The target was the Fe-S cluster assembly protein HesB from a Pseudonocardiales bacterium, possibly one domain of it: MLTVTEAAARAINSLVTKNQMPEGAGLRIAPQSHTTRSEGLGLSIAAHPADDDTVLETHDGAKVFLASNVVYDLHEQQLDVEPLGEEEVRFFVDRRPKD

The starting binder was this antibody Fv: VH: EVQLVESGGGLIQPGGSLRLSCVVSGFTRGKAASSWIRQAPGKGLEWVSVINVGDSTYYADSVKGRFTISRDSSQNTLYLQMNSLRAEDTAVYYCARLYAFAVAWGQGTLVTVSS VL: DIQMTQSPSPLSASVGDRVTITCQASQDIDNYLNWYQQKPGKAPKLLIHDAALLAAGVPSRFSGSGSGTDFTFTISSLQPEDIATYYCQQDYTDRLTFGGGTKVEIK

Here is the predicted structure of the unmutated complex.
Amino acid sequence: MLTVTEAAARAINSLVTKNQMPEGAGLRIAPQSHTTRSEGLGLSIAAHPADDDTVLETHDGAKVFLASNVVYDLHEQQLDVEPLGEEEVRFFVDRRPKD
Amino acid sequence: EVQLVESGGGLIQPGGSLRLSCVVSGFTRGKAASSWIRQAPGKGLEWVSVINVGDSTYYADSVKGRFTISRDSSQNTLYLQMNSLRAEDTAVYYCARLYAFAVAWGQGTLVTVSS
Amino acid sequence: DIQMTQSPSPLSASVGDRVTITCQASQDIDNYLNWYQQKPGKAPKLLIHDAALLAAGVPSRFSGSGSGTDFTFTISSLQPEDIATYYCQQDYTDRLTFGGGTKVEIK
Repeated sequence: MLTVTEAAARAINSLVTKNQMPEGAGLRIAPQSHTTRSEGLGLSIAAHPADDDTVLETHDGAKVFLASNVVYDLHEQQLDVEPLGEEEVRFFVDRRPKD
Repeated sequence: EVQLVESGGGLIQPGGSLRLSCVVSGFTRGKAASSWIRQAPGKGLEWVSVINVGDSTYYADSVKGRFTISRDSSQNTLYLQMNSLRAEDTAVYYCARLYAFAVAWGQGTLVTVSS
Repeated sequence: DIQMTQSPSPLSASVGDRVTITCQASQDIDNYLNWYQQKPGKAPKLLIHDAALLAAGVPSRFSGSGSGTDFTFTISSLQPEDIATYYCQQDYTDRLTFGGGTKVEIK
């Protein structure tokens, strides 16, 4: 199962709040849907999960929606953030630390 | 924080070649697409080339066949090999690293093509 | 390539005015439309992604709307520090084409 760090959860909540998204909104992870960019994960902010999405909720209330066709590949992975600048972060997925 | 620094710009005659570099520093994990965007003096932004997460490459029609985008295996350095340069290639060249909700830009490097 | 047609250019406005810039794509690009701000001598800065979502650290006076082919960028109350050139850019394909830009000036 995908792990969501505390920093990523706070960043999701910040984006949802900043953009005045409806209650239940979260970060959606799916295959990149464009033909030329289909070789990576697509991350988006969604108002609600798709019908077949797996829904994760952190103890901070952040929601993450996993498209059914990425759930298996996200096993043992981690959603985290890195700073890009003073207030800006980037989301990424990589292998969960063993410890 | 992530920082991008371009280098390799300069003055070159038409028909010449230059290789631009863009070094990414800071803590960078995961894969990201990278792009070159240029801006001629006093003009707008023009997309030049991209290398996507899967290493597929794409070029603006104005540079296809003359320019080649690449990156090293670490993905910390992005390159643009520019051959058969023309006066209309004169511009500041920016590198950019493309994230889901953010874009990191370098400061740009000036390429001047003049006889 | 997907052509991005941006208007107006240039644009003059007073501090406190609502500023609206439009961008039209030559084909349906869903919501894959970004807005950038560029100040003289600086690299561009992402303000809005996915047509309507503010990037981190971007003031709420900036907004975007639209989908398909017609997109709108709005500054609700122009501030002196918003003097810049604004660009739309599509990332529906990997051929990341930009609009021609809109230079916003104080009259």

We'll mark heavy- and light-chain residues H: and L:, leaving target residues unprefixed. Numbering is sequential along each chain.

The site offered a hydrophobic patch around Leu43, Ile45 and Phe91, a polar loop spanning His34 to Glu39, and helical Lys18 and Asn19. Leu84 and Arg90 lay in a stretch rich in acidic residues. All structures and outcomes were computed, not measured, with each effect judged by comparing predicted interfaces. Each variant faced its parent, the best design up to then.

## Variant 1

We begin with tyrosine in place of H:Gly30 (CDR-H1) and isoleucine in place of L:Tyr92 (CDR-L3), which brought a large loss of predicted affinity. The glycine had grazed Arg90, while L:Tyr92 had rested against His34 and made a backbone hydrogen bond to it. No reliable binding arrangement emerged, leaving the cause open.

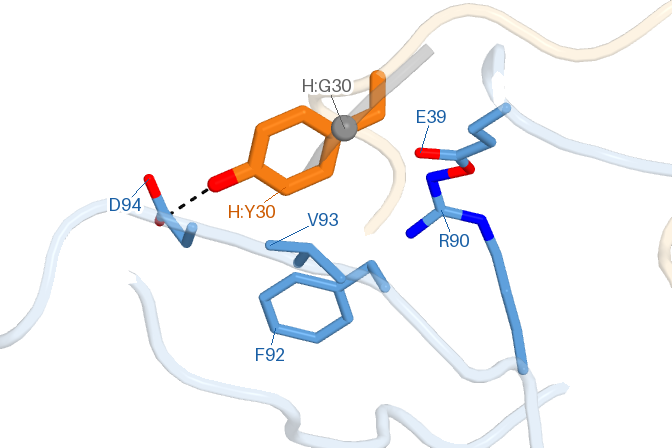
Tyrosine in place of H:Gly30 near Arg90 and Phe92, with the old residue gray, the new orange and the target blue. In every panel, a dashed line is a polar contact in that particular model; the description keeps to bonds found in a majority of the models.

## Variant 2

With valine in place of H:Thr28 and isoleucine in place of H:Gly30, both in CDR-H1, the binder was expected to bind far less tightly. Both originals had brushed Arg90, and the variant could not be placed with confidence. Position 30 may need glycine's smallness or flexibility, though neither replacement there came alone.

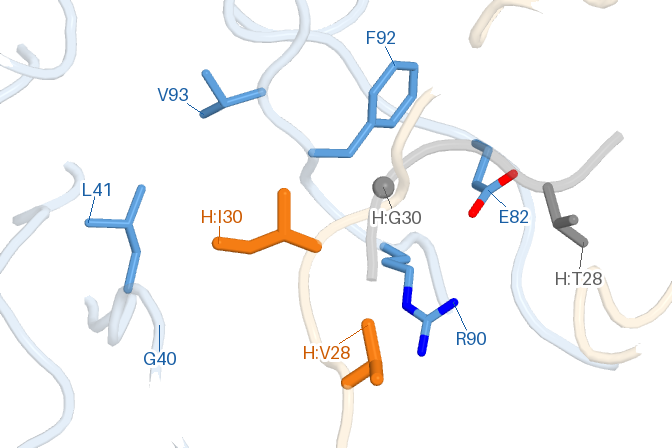
Valine in place of H:Thr28 and isoleucine in place of H:Gly30, near Glu82, Arg90 and Phe92.

## Variant 3

Methionine in place of H:Ser56 (CDR-H2) and valine in place of H:Ala102 (CDR-H3) gave a mutant predicted to bind much less avidly. The serine had skimmed Glu39, and the alanine Leu84, Glu88 and Val89. Crowding was plausible, but the modelled complex was too uncertain to show it.

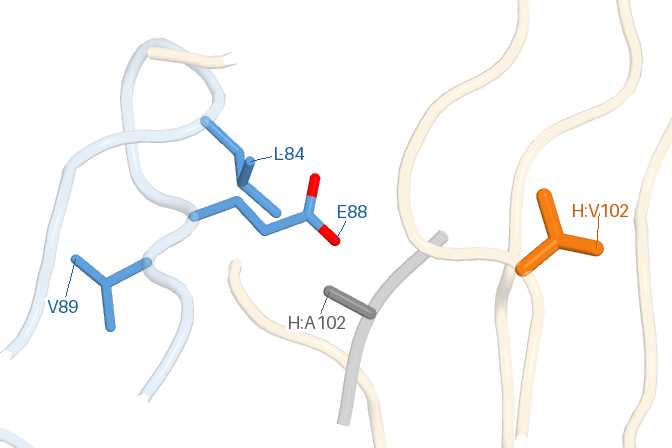
Valine in place of H:Ala102, overlaid on the parent's pose beside Leu84, Glu88 and Val89.

## Variant 4

With tyrosine in place of H:Ala100 (CDR-H3), the variant performed better than the parent in prediction. Alanine had packed only against Leu43. Tyrosine kept that contact, reached Phe91 and hydrogen-bonded to the Leu41 backbone. A hydrophobic ring with a polar tip apparently suited this spot, outweighing a lost hydrogen bond between L:Tyr32 and Ser33. This became the parent.

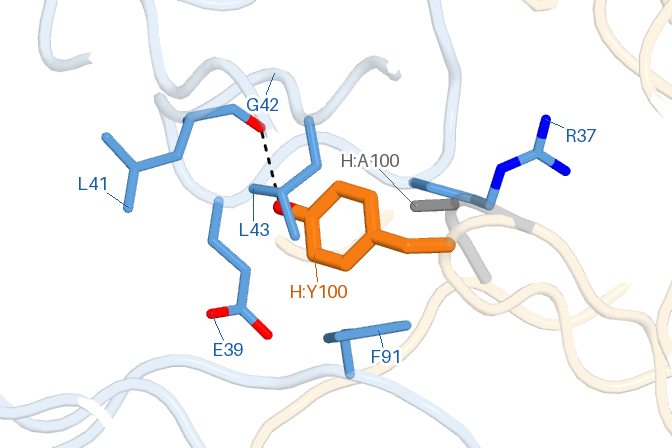
Tyrosine in place of H:Ala100, beside Leu41, Leu43 and Phe91.

## Variant 5

Carrying isoleucine in place of H:Tyr100 and glutamate in place of L:Ala55 (CDR-L2), the binder was severely impaired in modelled binding. No dependable pose was found. Isoleucine lacked the hydroxyl to bond with Leu41, and any attraction between glutamate and Lys18, which the alanine had grazed, evidently did not rescue the pair.

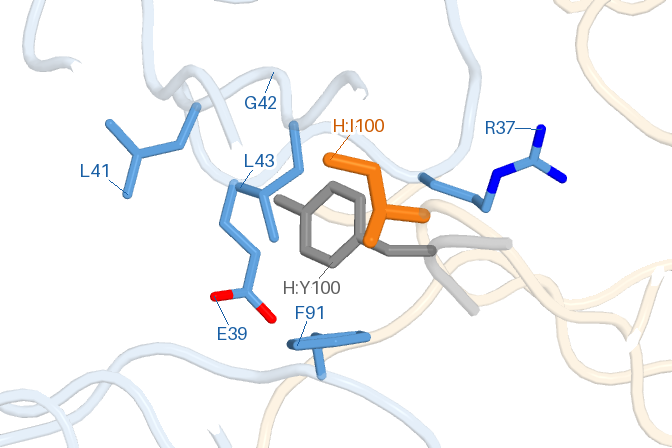
Isoleucine in place of H:Tyr100, overlaid on the parent's pose near Leu41, Leu43 and Phe91.

## Variant 6

With arginine in place of H:Tyr100 and leucine in place of H:Val103, both in CDR-H3, the computed complex appeared far less stable. Its geometry was unresolved. The valine had scarcely met Arg37. Putting a charge where tyrosine had covered Leu43 and Phe91 was a plausible cost, although leucine may have contributed.

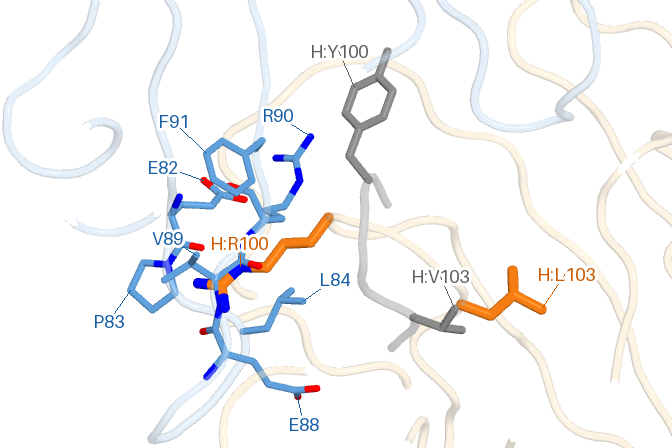
Arginine in place of H:Tyr100 and leucine in place of H:Val103, overlaid on the parent's pose with Leu84, Arg90 and Phe91.

## Variant 7

Arginine in place of H:Tyr99 (CDR-H3) and phenylalanine in place of L:Leu54 (CDR-L2) produced a steep fall in predicted affinity. The tyrosine had lain against Leu84 and Arg90, and the leucine against Lys18. We might suspect repulsion from Arg90, but there was no trustworthy structure to check.

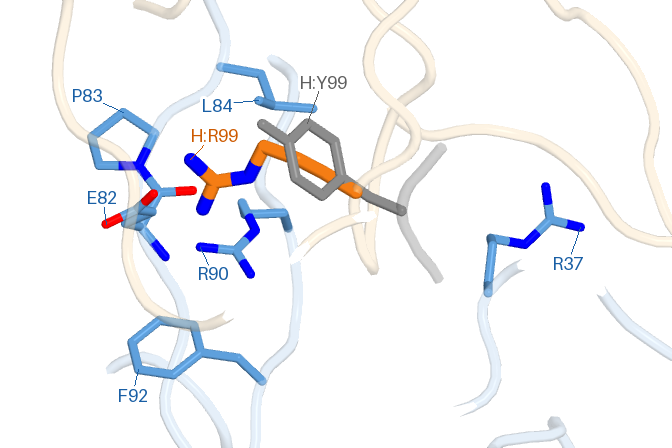
Arginine in place of H:Tyr99, overlaid on the parent's pose near Leu84 and Arg90.

## Variant 8

Taken alone, leucine in place of H:Phe101 (CDR-H3) was predicted to loosen binding. Phenylalanine had nestled among Leu15, Leu27, Leu43, Ser44, Ile45 and Phe91, whereas leucine retained only Phe91. H:Tyr100 also lost its bond to Leu41, and H:Phe27 its packing against Glu82. Hydrophobicity alone seemed insufficient: this pocket probably needed the ring's size and shape.

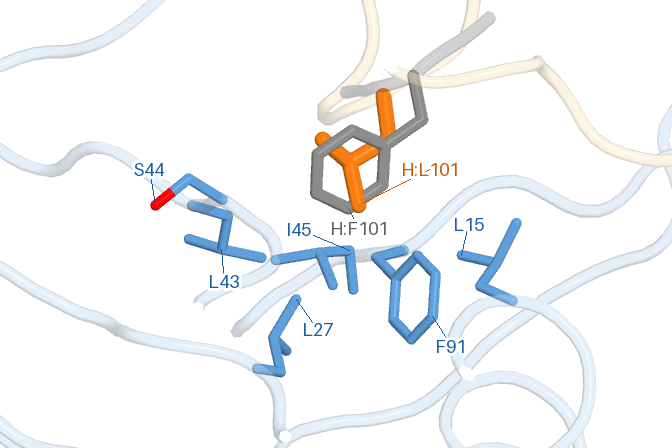
Leucine in place of H:Phe101, among Leu15, Leu27, Leu43, Ile45 and Phe91.

## Variant 9

The mutant with glutamine in place of H:Val53 (CDR-H2) and methionine in place of H:Tyr99 was expected to bind far less avidly. Methionine preserved the packing against Leu84 and Arg90, but glutamine lost valine's faint contact with the polar loop. Lys18 also lost its packing with L:Leu54 and its hydrogen bond to the L:Val58 backbone, suggesting a wider shift.

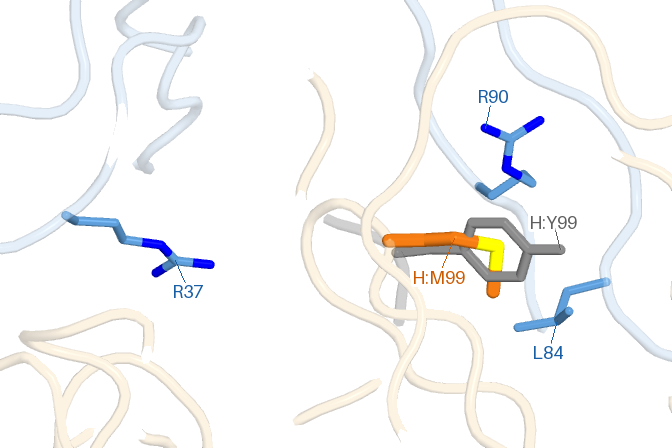
Methionine in place of H:Tyr99, with Arg37, Leu84 and Arg90.

## Variant 10

With leucine in place of L:Ala55 (CDR-L2) and serine in place of L:Asp91 (CDR-L3), the variant outperformed the parent in prediction. Leucine brushed Leu15 as well as Lys18, while serine gave up a salt bridge to Arg37 and only grazed His34. Elsewhere, H:Ala104 gained packing against Leu84, and L:Ala56 lost its contact with Glu88. These contacts did not clearly explain the gain. Both replacements went forward.

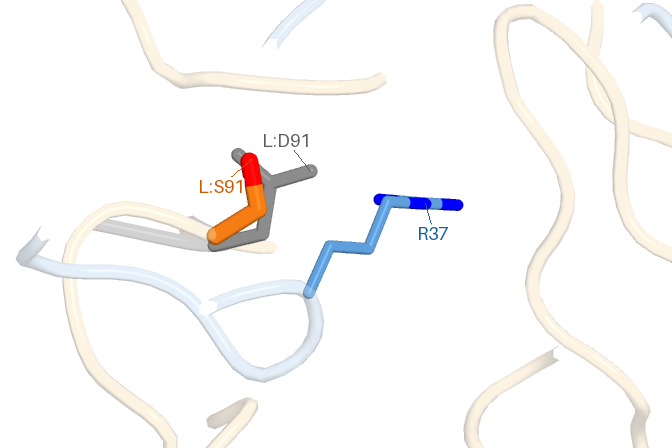
Serine in place of L:Asp91, near Arg37.

## Variant 11

Carrying alanine in place of H:Lys31 (CDR-H1) and arginine in place of L:Tyr32 (CDR-L1), the binder was greatly impaired in predicted binding. Neither residue at H:31 engaged the target steadily. The tyrosine, however, had both packed against and hydrogen-bonded to His34, and arginine did neither, making it the likelier cause.

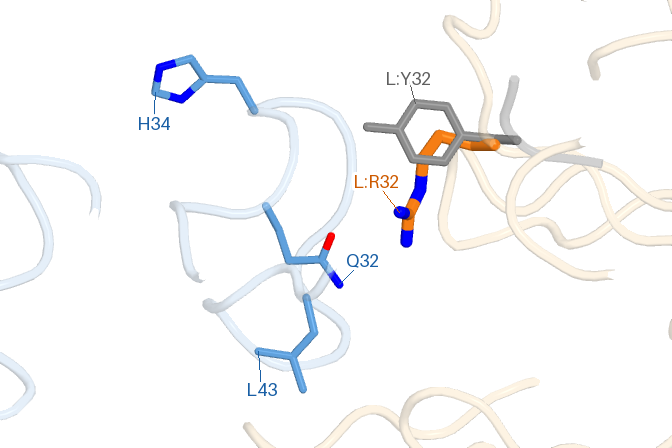
Arginine in place of L:Tyr32, with Gln32, His34 and Leu43.

## Variant 12

With leucine in place of L:Tyr32, the modelled complex appeared less stable than the parent's. Leucine still leaned on His34 but could not supply the hydrogen bond, and new packing between H:Tyr100 and Gly42 did not compensate. Both replacements tried here suggested that His34 preferred a ring bearing a hydroxyl.

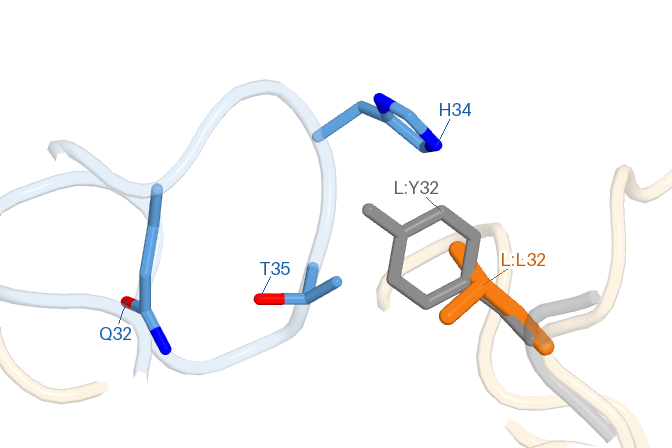
Leucine in place of L:Tyr32, near Gln32, His34 and Thr35.

## Variant 13

Histidine in place of H:Leu98 (CDR-H3) and tyrosine in place of L:Asp94 (CDR-L3) led to a large drop in predicted affinity. The contacts did not explain it: tyrosine turned light touches on Thr35 and Thr36 into packing, and L:Tyr32 gained Arg37. Neither residue at H:98 held a steady target contact, so histidine may have disturbed the antibody internally.

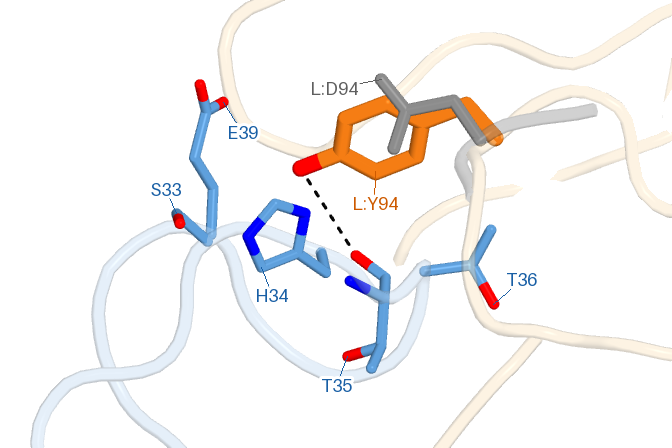
Tyrosine in place of L:Asp94, beside His34, Thr35 and Thr36.

## Variant 14

With aspartate in place of both H:Arg29 (CDR-H1) and H:Tyr100, the variant was predicted to bind far less tightly. It found no convincing pose. Arginine had formed salt bridges with Asp80 and Asp94, which would probably repel an aspartate. The other aspartate was a poor chemical substitute for a ring against Leu43 and Phe91.

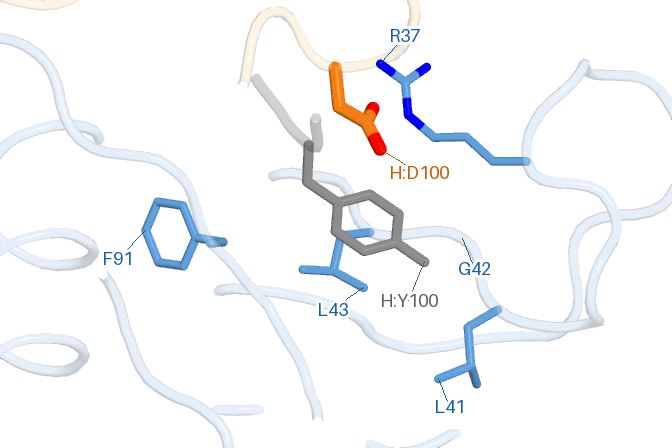
Aspartate in place of H:Tyr100, overlaid on the parent's pose near Leu41, Leu43 and Phe91.

## Variant 15

Tyrosine in place of H:Phe27 (CDR-H1) and arginine in place of L:Ser91 gave a mutant expected to bind much less avidly. Phenylalanine's packing against Glu82 faded to a light touch with tyrosine, while arginine, like serine, hardly met His34. Such modest changes left the size of the loss unexplained.

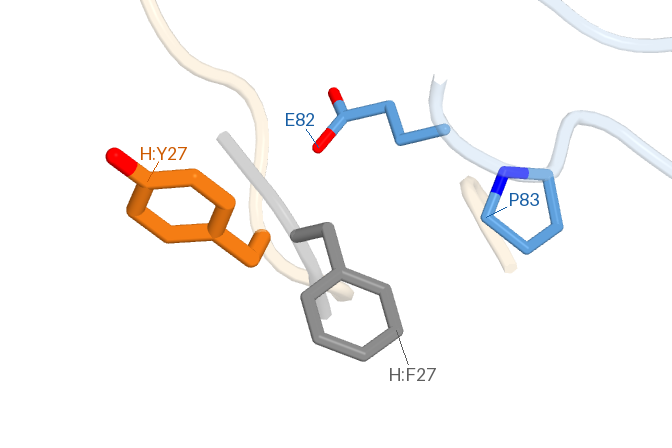
Tyrosine in place of H:Phe27, beside Glu82 and Pro83.

## Variant 16

With lysine in place of H:Ala104 (CDR-H3) and glutamate in place of L:Leu54 (CDR-L2), the variant was predicted to perform better against the target. Lysine exchanged alanine's packing against Leu84 for a hydrogen bond to that residue's backbone. Glutamate kept the backbone bond to Asn19 but lost the packing against Lys18. Its charge may have suited that lysine, though no salt bridge appeared.

Elsewhere, H:Ala33 settled against Arg37, and H:Tyr100 against Ser38 and Gly42. Neither replacement could be credited alone, and both were kept.

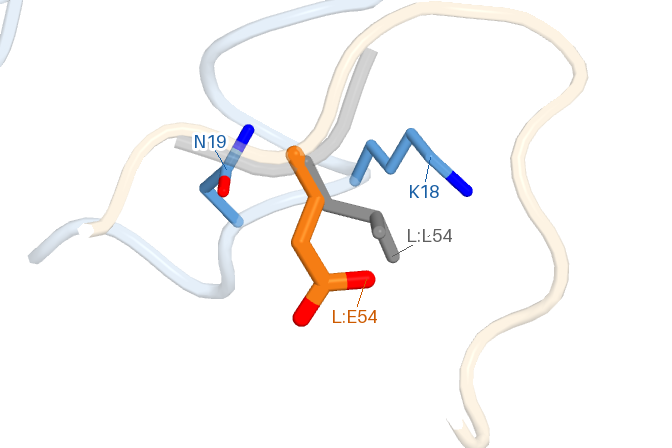
Glutamate in place of L:Leu54, beside Lys18 and Asn19.

## Variant 17

Carrying phenylalanine in place of H:Val53 and asparagine in place of L:Asp94, the binder was heavily impaired in computed binding. In this parent, the aspartate had hydrogen-bonded to Thr35 and Thr36 and formed a salt bridge with Arg37. Neutral asparagine kept only the Thr35 bond. Phenylalanine packed against Ser38 as well as Glu39, but H:Ala33 lost Arg37 and H:Tyr100 lost Gly42. Lost charge, added bulk or both could have been responsible.

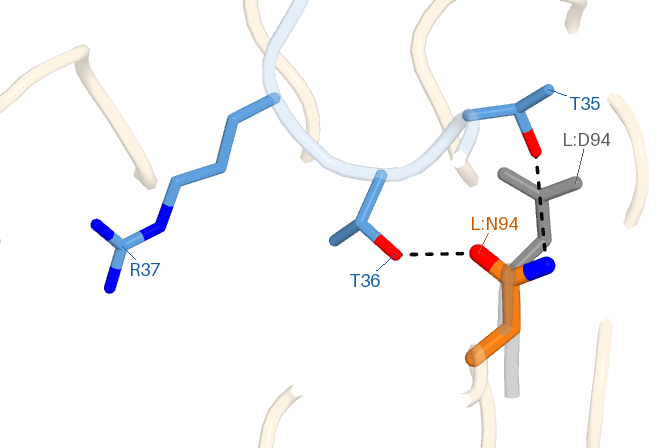
Asparagine in place of L:Asp94, beside Thr35, Thr36 and Arg37.

## What the target wanted

The best design was variant 16, with predicted binding far better than at the start: VH: EVQLVESGGGLIQPGGSLRLSCVVSGFTRGKAASSWIRQAPGKGLEWVSVINVGDSTYYADSVKGRFTISRDSSQNTLYLQMNSLRAEDTAVYYCARLYYFAVKWGQGTLVTVSS VL: DIQMTQSPSPLSASVGDRVTITCQASQDIDNYLNWYQQKPGKAPKLLIHDAALELAGVPSRFSGSGSGTDFTFTISSLQPEDIATYYCQQSYTDRLTFGGGTKVEIK

It carried the new residues H:Tyr100, H:Lys104, L:Glu54, L:Leu55 and L:Ser91.

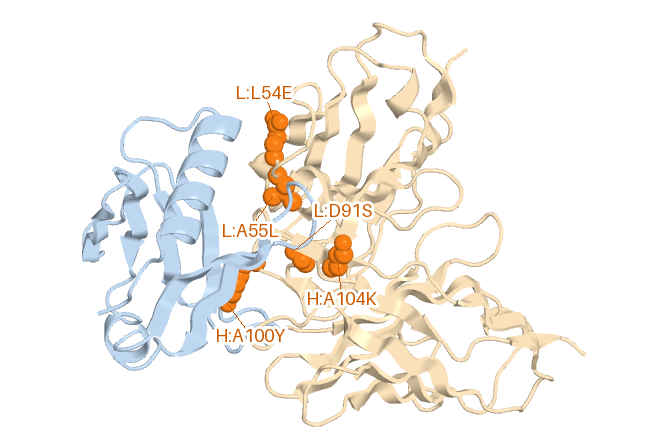
The final complex, with the target pale blue, the binder pale orange and the changed side chains as orange spheres.

So what should we take away? The predictions favored aromatic residues at the positions tested singly: H:Phe101 filling the hydrophobic pocket, H:Tyr100 covering Leu43 and Phe91 while bonding to Leu41, and L:Tyr32 holding His34.

On the weaker evidence of paired replacements, they favored positive H:Arg29 facing Asp80 and Asp94, negative L:Asp94 facing Arg37, and H:Tyr99 against Leu84 and Arg90. They also preferred H:Lys104 together with L:Glu54, and L:Leu55 together with L:Ser91. They argued against trading the key rings for aliphatic or charged side chains and, more tentatively, against adding bulk at H:Gly30, H:Val53 or H:Ala102.